# Fitting a minibinder to Ribonuclease VapC

A surface that mixes acidic and hydrophobic side chains sets a binder two chemical tasks. It must cover the nonpolar patches while leaving each carboxylate either exposed to water or paired with a polar partner. The site considered here, on Ribonuclease VapC from Cyanobacteriota, poses this problem across several helices and their connecting loops.

Target sequence: MLVADTNVLIELFQPTANAEAVQAVWASDQDWHLPGLWIPEFRHILLKYLRSGAILLDEALAILADANAQFAHRTISVNTCECLAIAHRHGFSSYVAEFVLLARQLGCPLLTFDRKLLQLFPDVALKPGS

Starting binder: MSREIVELLFRILEKFLESGKSGSQSLNFLEMLLRSAKRVHARFIAKGVDEEDIELIEKAIEIIEELIREVKQ

The two are predicted to dock like this:
């Protein structure tokens, strides 16, 4: 069981150089959970790929549908007050705090490429392939 | 660019085969990978990439489809 960062999640649907490590985790453990923030974040990542020309619009829409079918029921609410408290304590945006808080709440790893998270939250943050 | 995506897909498949994994999670993995490969194939055709890369992605799709059939046995 784990929580996935949105930049990790995208590798299941729009592979880049990081996809091999992420796909290996997915092949061995499909019990992934995400905070509600993943939906607008995922959509924004797809928009960036569209604007760079890395994917086509029909492709992006199909990816979004596939991701929702796989992960919408894996979305867990986090305590909004606790998100604010953690974000304030560490000087992070409250968006980042949602992923850390969920991983702590579930007692499982947070799969992420974010070096700041890996440094500040070694209790839960784990890099794919490490 | 198009070759790198194809090579990545084959590396993912190779690791799956080496793992010896089977069962319902393997089916979901393969079905998701198949959908990704089909999306990549459609993009390659739309962008008119090298025919060799289109042929390679088509071979990858055939391999994934065969693996799905084997898991369903």
């Amino acid at each position: 069981m784990l929580v996935a960062d949105t930049n990790v999640l995208i590798e299941l649907f729009q592979p880049t150089a990081n996809a091999e490590a992420v796909q290996a985790v997915w092949a061995s453990d499909q019990d992934w959970h995400l905070p509600g923030l993943w939906i607008p974040e995922f959509r924004h990542i797809l928009l960036k790929y569209l604007r760079s020309g890395a994917i086509l619009l029909d492709e992006a829409l199909a990816i979004l549908a596939d991701a929702n079918a796989q992960f919408a029921h894996r979305t867990i609410s986090v305590n909004t007050c606790e998100c604010l408290a953690i974000a304030h304590r560490h000087g992070f945006s409250s968006y980042v705090a949602e992923f850390v808080l969920l991983a702590r709440q579930l007692g499982c790893p947070l799969l992420t490429f974010d070096r700041k998270l890996l440094q500040l939250f070694p209790d839960v943050a784990l890099k794919p392939g490490s | 660019m198009s070759r790198e995506i194809v090579e990545l897909l084959f590396r993912i498949l190779e690791k799956f085969l080496e793992s010896g994994k089977s069962g319902s999670q393997s089916l979901n993995f393969l079905e998701m990978l198949l959908r990704s490969a089909k999306r990549v194939h459609a993009r390659f055709i739309a962008k008119g990439v090298d025919e060799e890369d289109i042929e390679l992605i088509e071979k990858a799709i055939e391999i994934i489809e065969e693996l799905i059939r084997e898991v369903k046995q």

The binder is a helical protein of 73 residues. Its first helix lies along target P15 to Q23, and its second runs from around target W26 to the acidic E59 and D66. All structures and binding effects here come from computation and still need testing at the bench. Substitutions always refer to the binder, and each variant is built on and compared with the current lead, initially the starting design.

## R11L/K15L/F29L

Placing leucine at positions 11, 15 and 29 brings a large predicted loss. In the lead, R11 and K15 of helix 1 form salt bridges with target E20, while F29 of helix 2 covers target Q23, W26 and A27. Leucine cannot pair with a carboxylate, which may matter, but the variant has no reliable modelled pose and the three effects cannot be separated.

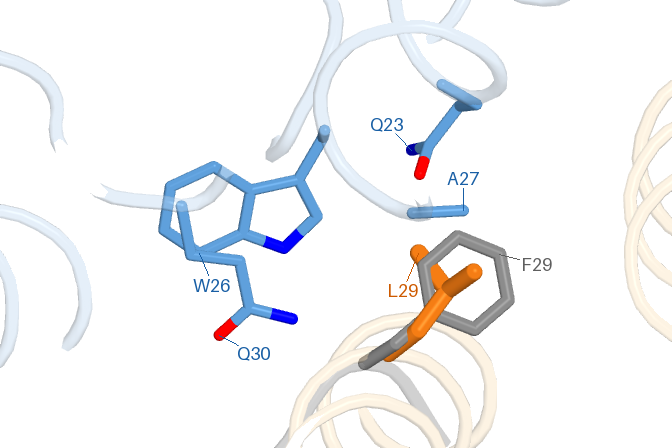
F29L near target Q23, W26, A27 and Q30, with the variant laid onto the earlier pose (old side chain gray, new orange, target residues blue). Dashes in these pictures mark polar contacts in a single prediction; a bond that most other predictions lack is treated as absent in the text.

## M32D/R35K/R43I

These three helix 2 substitutions also give a large predicted loss, with no dependable pose. M32 originally rests against target L12, F13, W26 and Q70, a mostly nonpolar patch where aspartate would be costly to bury. R35K shortens the partner of target D66, and R43I removes the charge facing target E59. Any of them could contribute.

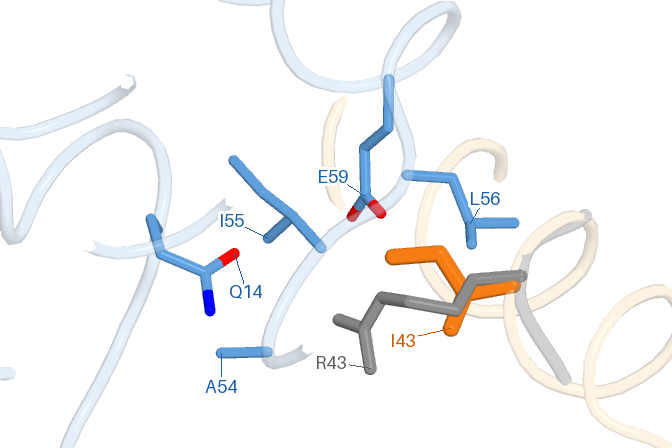
R43I near target A54, I55, L56 and E59, with the variant laid onto the earlier pose.

## R43H

With R43H alone, the predicted loss is large. Arginine lies against target L56 and forms a salt bridge with E59, whereas the shorter, mostly neutral histidine offers E59 a hydrogen bond and leaves L56. Binder R39 also loses touch with target E59, and binder K47 gives up its hydrogen bond to the target G53 backbone. Arginine's reach and charge seem to secure this end of helix 2.

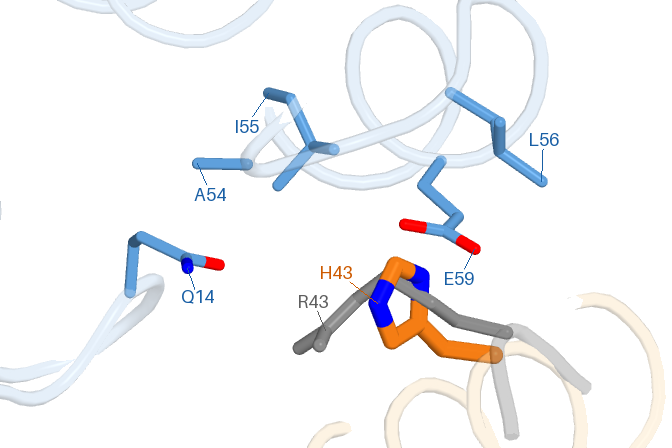
R43H beside target A54, I55, L56 and E59.

## L8I/R35K/R43H

Combining R43H with L8I and R35K yields a predicted loss, though a smaller one. H43 behaves as before, K35 only grazes target D66, and I8 in helix 1 skims a stretch that leucine covered, around target T16 to E20. Binder I12 now meets target E20, and binder S36 hydrogen-bonds to the target L12 backbone. These additions may offset some of the cost.

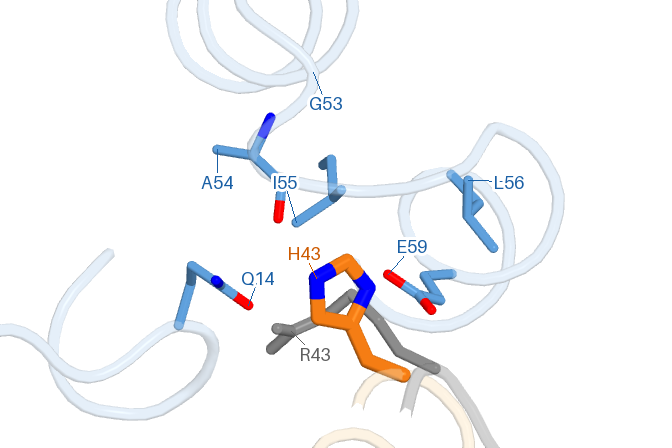
R43H, in the triple variant, beside target G53, A54, L56 and E59.

## L8I/Q25T/M32A

A large predicted loss follows from L8I/Q25T/M32A. I8 retains target T16, and T25, early in helix 2, preserves the backbone hydrogen bond with target Q30. Alanine at 32, however, abandons target L12, F13 and W26, and binder N28 loses its hydrogen bond to target Q70. The uncovered hydrophobic patch is a plausible cause, although M32A is not isolated.

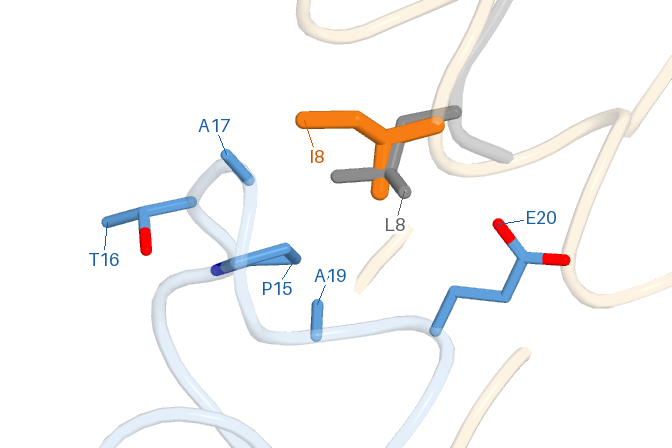
L8I beside target P15, T16, A19 and E20.

## S22T/F29A/I57L

S22T/F29A/I57L leaves predicted binding essentially unchanged, and the lead stands. Neither loop position 22 nor helix 3 position 57 has lasting contact with the target. Alanine at 29 only brushes the surface around target W26 and A27 that phenylalanine covered, suggesting that the ring is dispensable.

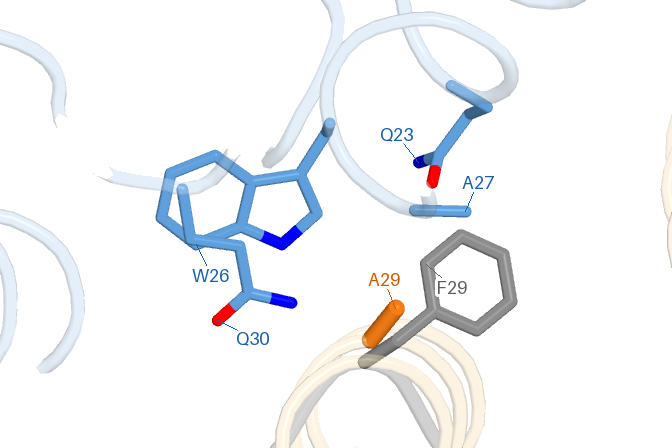
F29A beside target Q23, W26, A27 and Q30.

## R39K

Exchanging arginine for lysine at 39 produces a large predicted loss. From helix 2, R39 lies across target E59 and I63 and forms a salt bridge with D66, while the variant has no trustworthy pose. Because lysine keeps the charge, the requirement is probably geometric: arginine reaches farther, and its flat guanidinium group donates hydrogen bonds over a wider span.

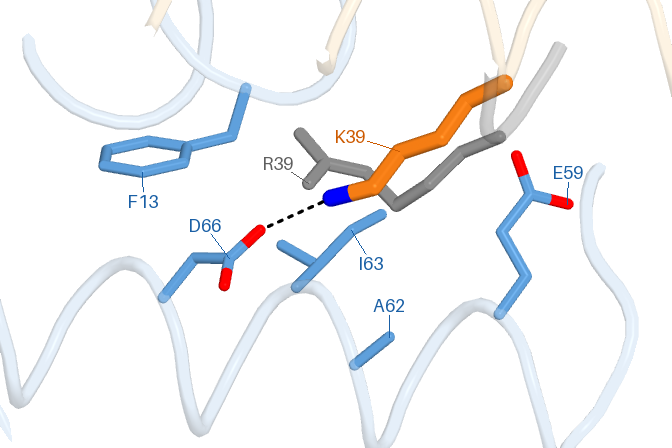
R39K with target F13, E59, I63 and D66.

## L8I

On its own, L8I gives a predicted gain and becomes the current lead. Leucine touches target P15, T16, A19 and E20, whereas isoleucine keeps only T16. Meanwhile binder I12 gains target A19, and binder R43 gains target I55. Branching closer to the backbone may let the helices settle better, though the contacts at 8 do not explain the gain. The earlier losses involving L8I probably arose from its companion substitutions.

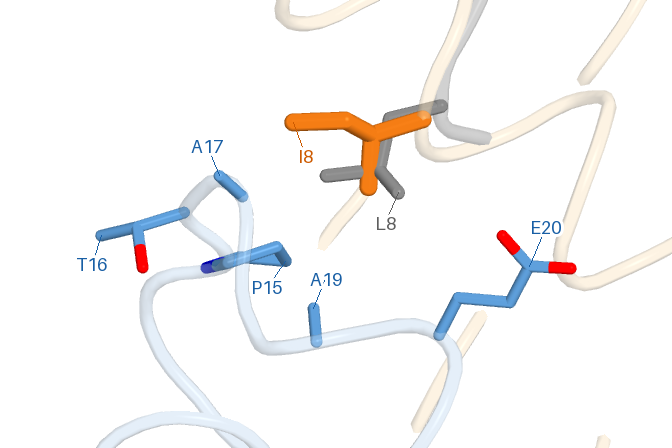
L8I as a single substitution beside target P15, T16, A19 and E20.

## F29Q/S36Y/R43W

The result of F29Q/S36Y/R43W, all in helix 2, is a predicted loss. Q29 adds hydrogen bonds to target Q23, and Y36 reaches target Q14 and P15, where serine only skimmed L12 and F13. W43 covers target A54 to L56 and keeps the hydrogen bond to the A54 backbone, but cannot form a salt bridge with E59. Binder R39 also loses its bridge to target D66. The added contacts apparently fail to repay the lost charge pairs.

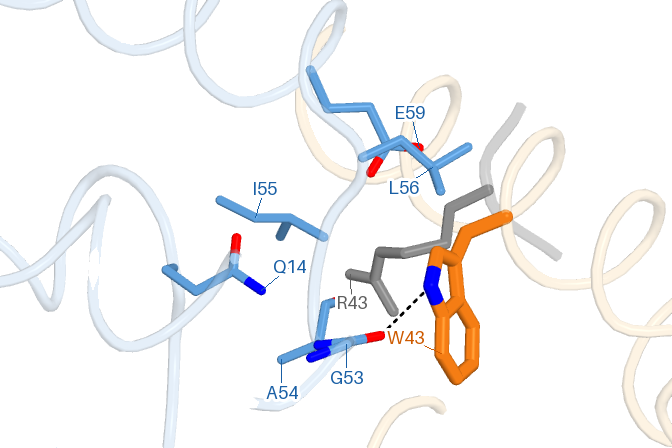
R43W beside target A54, I55, L56 and E59.

## L9Y/F29A/A46K

L9Y/F29A/A46K delivers a predicted gain, and all three substitutions join I8 in the current lead. In helix 1, Y9 rests on target P15, which leucine hardly reached, and aromatic rings often pair well with proline. Late in helix 2, K46 extends to target L56, presumably through its hydrocarbon stem. A29 retains only target A27.

Binder I8 and I12 also pick up target P15, while binder R11 and K21 slip from target E20 and S28, respectively. Fuller coverage of P15 and L56 is a reasonable explanation, but the gain belongs to the combination.

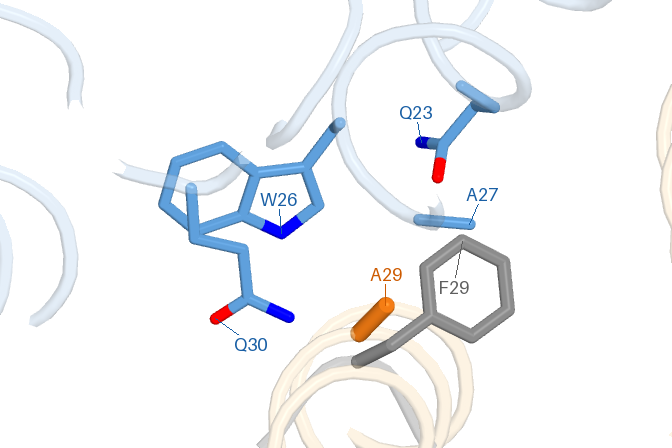
F29A, in the variant with L9Y and A46K, beside target Q23, W26, A27 and Q30.

## K15R/L17I/V40T

Neither a predicted gain nor a loss emerges from K15R/L17I/V40T, so none is kept. R15 maintains the salt bridge with target E20 and adds contact with A24. Position 17 in helix 1 stays off the target, and position 40 in helix 2 remains at the fringe of target E59. Either basic residue seems adequate at 15.

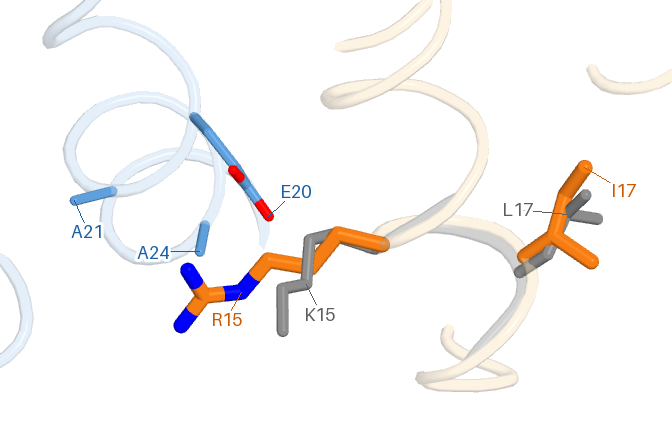
K15R and L17I with target E20, A21 and A24.

## S2A/K15R/N28L

Predicted binding holds level with S2A/K15R/N28L, and the lead is retained. Position 2, near the binder's amino terminus, makes no steady contact, and R15 again pairs with target E20. L28 trades asparagine's hydrogen bonds to target Q30 and Q70 for packing against W26 and Q30. The two kinds of interaction may be worth about the same here.

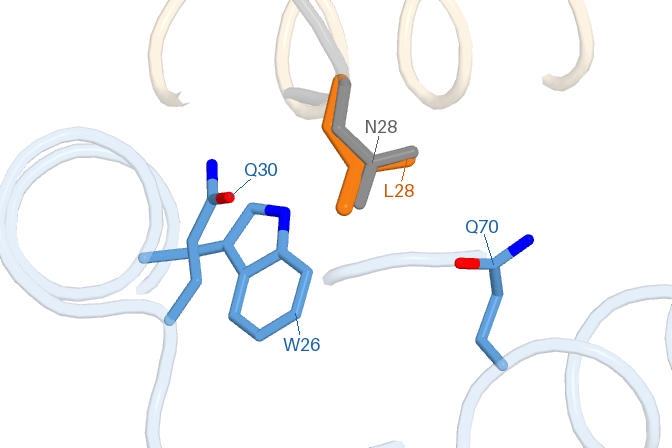
N28L beside target W26, Q30 and Q70.

## K21P

Proline in place of K21 makes no appreciable predicted difference and is not adopted. In the current lead this loop residue has no persistent target contact, and proline adds none. Binder F16 loses its contact with target Q23, apparently at little cost.

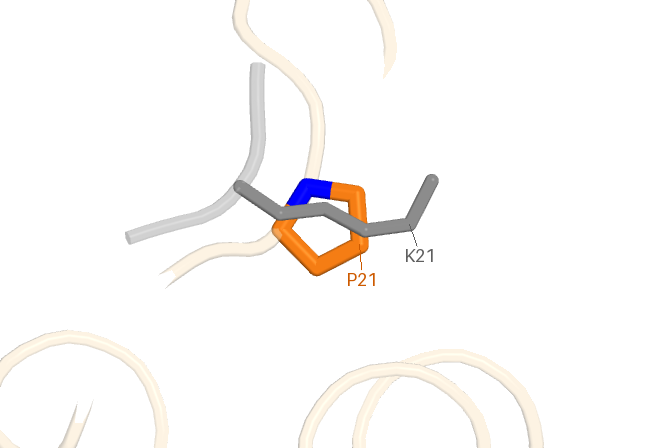
K21P, with no target residue close enough to be drawn.

## S26L/A29T/S36M

For S26L/A29T/S36M, all in helix 2, the predicted loss is large. L26 gives up serine's faint contact with target A27 and Q30. T29 moves from target A27 to W26 and hydrogen-bonds to Q30, while M36 fills in against target L12, F13 and P15. In helix 1, I8 loses target A17 and I12 loses target P15. The bulkier residues might displace that helix, but the contacts do not clearly explain so steep a drop.

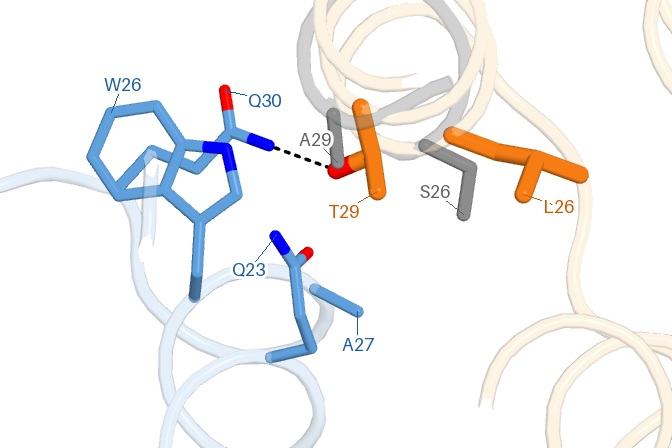
A29T and S26L with target Q23, W26, A27 and Q30.

## Y9F/S26G/S36A

Trimming side chains with Y9F/S26G/S36A is predicted to be about neutral, leaving the lead in place. F9 covers target P15 as tyrosine does, so the hydroxyl appears unnecessary. G26 and A36, like the serines they replace, make only glancing contacts, with target A27 and with target F13 and P15, respectively.

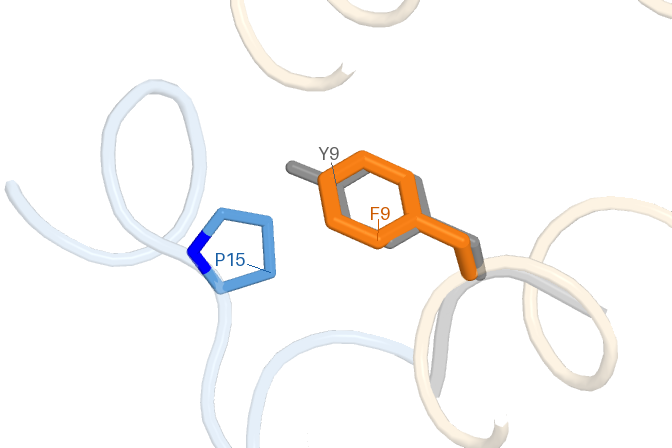
Y9F beside target P15.

## A29I

A29I brings no clear predicted change, and alanine stays. Isoleucine extends the contact from target A27 to W26 and Q30, and binder R11 regains target E20. Binder I8 and I12 lose the same contacts as in S26L/A29T/S36M, so those alone are unlikely to account for that variant's loss. Extra bulk at 29 appears to buy little.

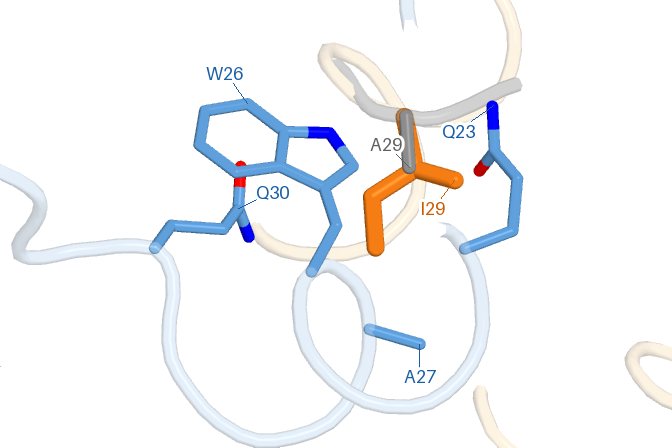
A29I beside target Q23, W26, A27 and Q30.

## Y9L/R39L/K46A

Y9L/R39L/K46A incurs a large predicted loss. The reversions at 9 and 46 release target P15 and most of the contact with target L56. L39 touches target E59 and A62 but cannot supply arginine's salt bridge to D66 or its hydrogen bond to the target F13 backbone. This fits the sensitivity seen with R39K, although the reversions may share the cost.

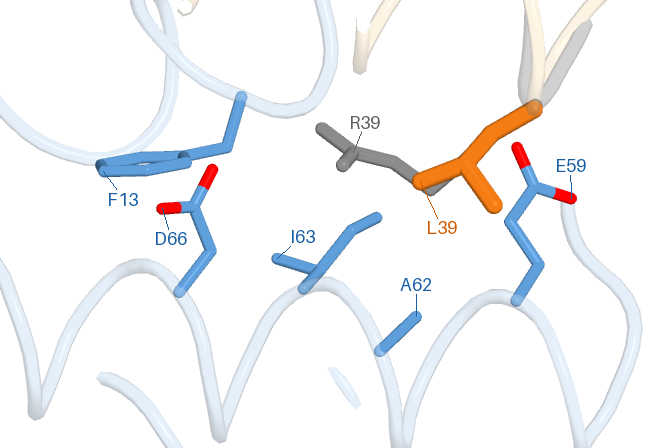
R39L beside target F13, E59, A62, I63 and D66.

## The resulting design

The best design overall carries L8I/L9Y/F29A/A46K. It shows a predicted gain over the start, and its interface is modelled with confidence.

Final sequence: MSREIVEIYFRILEKFLESGKSGSQSLNALEMLLRSAKRVHARFIKKGVDEEDIELIEKAIEIIEELIREVKQ

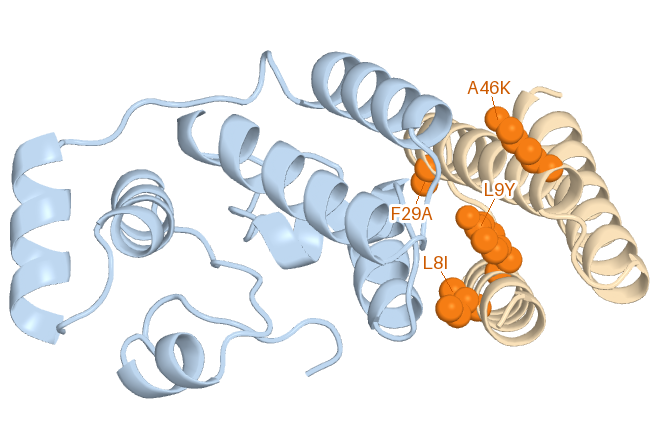
The final complex, with the target pale blue, the binder pale orange and the side chains that differ from the start as orange spheres.

## What this target wants from a binder

The predictions favor arginine at binder positions 39 and 43, facing target D66 and E59 and bonding to nearby backbone. Single substitutions support both most directly. They also favor keeping M32 over target L12, F13 and W26, R35 against target D66, and a basic residue at 15 for target E20, although these positions change only in combinations.

Around target P15 and T16, the preferred arrangement is isoleucine at 8 and an aromatic ring at 9, backed by I12. At the far end, K46 covers target L56 and K47 bonds to the target G53 backbone. Position 29 accepts alanine or isoleucine, and 28 appears to accept a polar or nonpolar residue.

The predictions argue against shortening or neutralizing the key arginines, shrinking or charging position 32, and enlarging 26, 29 and 36 together. On this surface, additional packing is not expected to make up for a lost arginine salt bridge.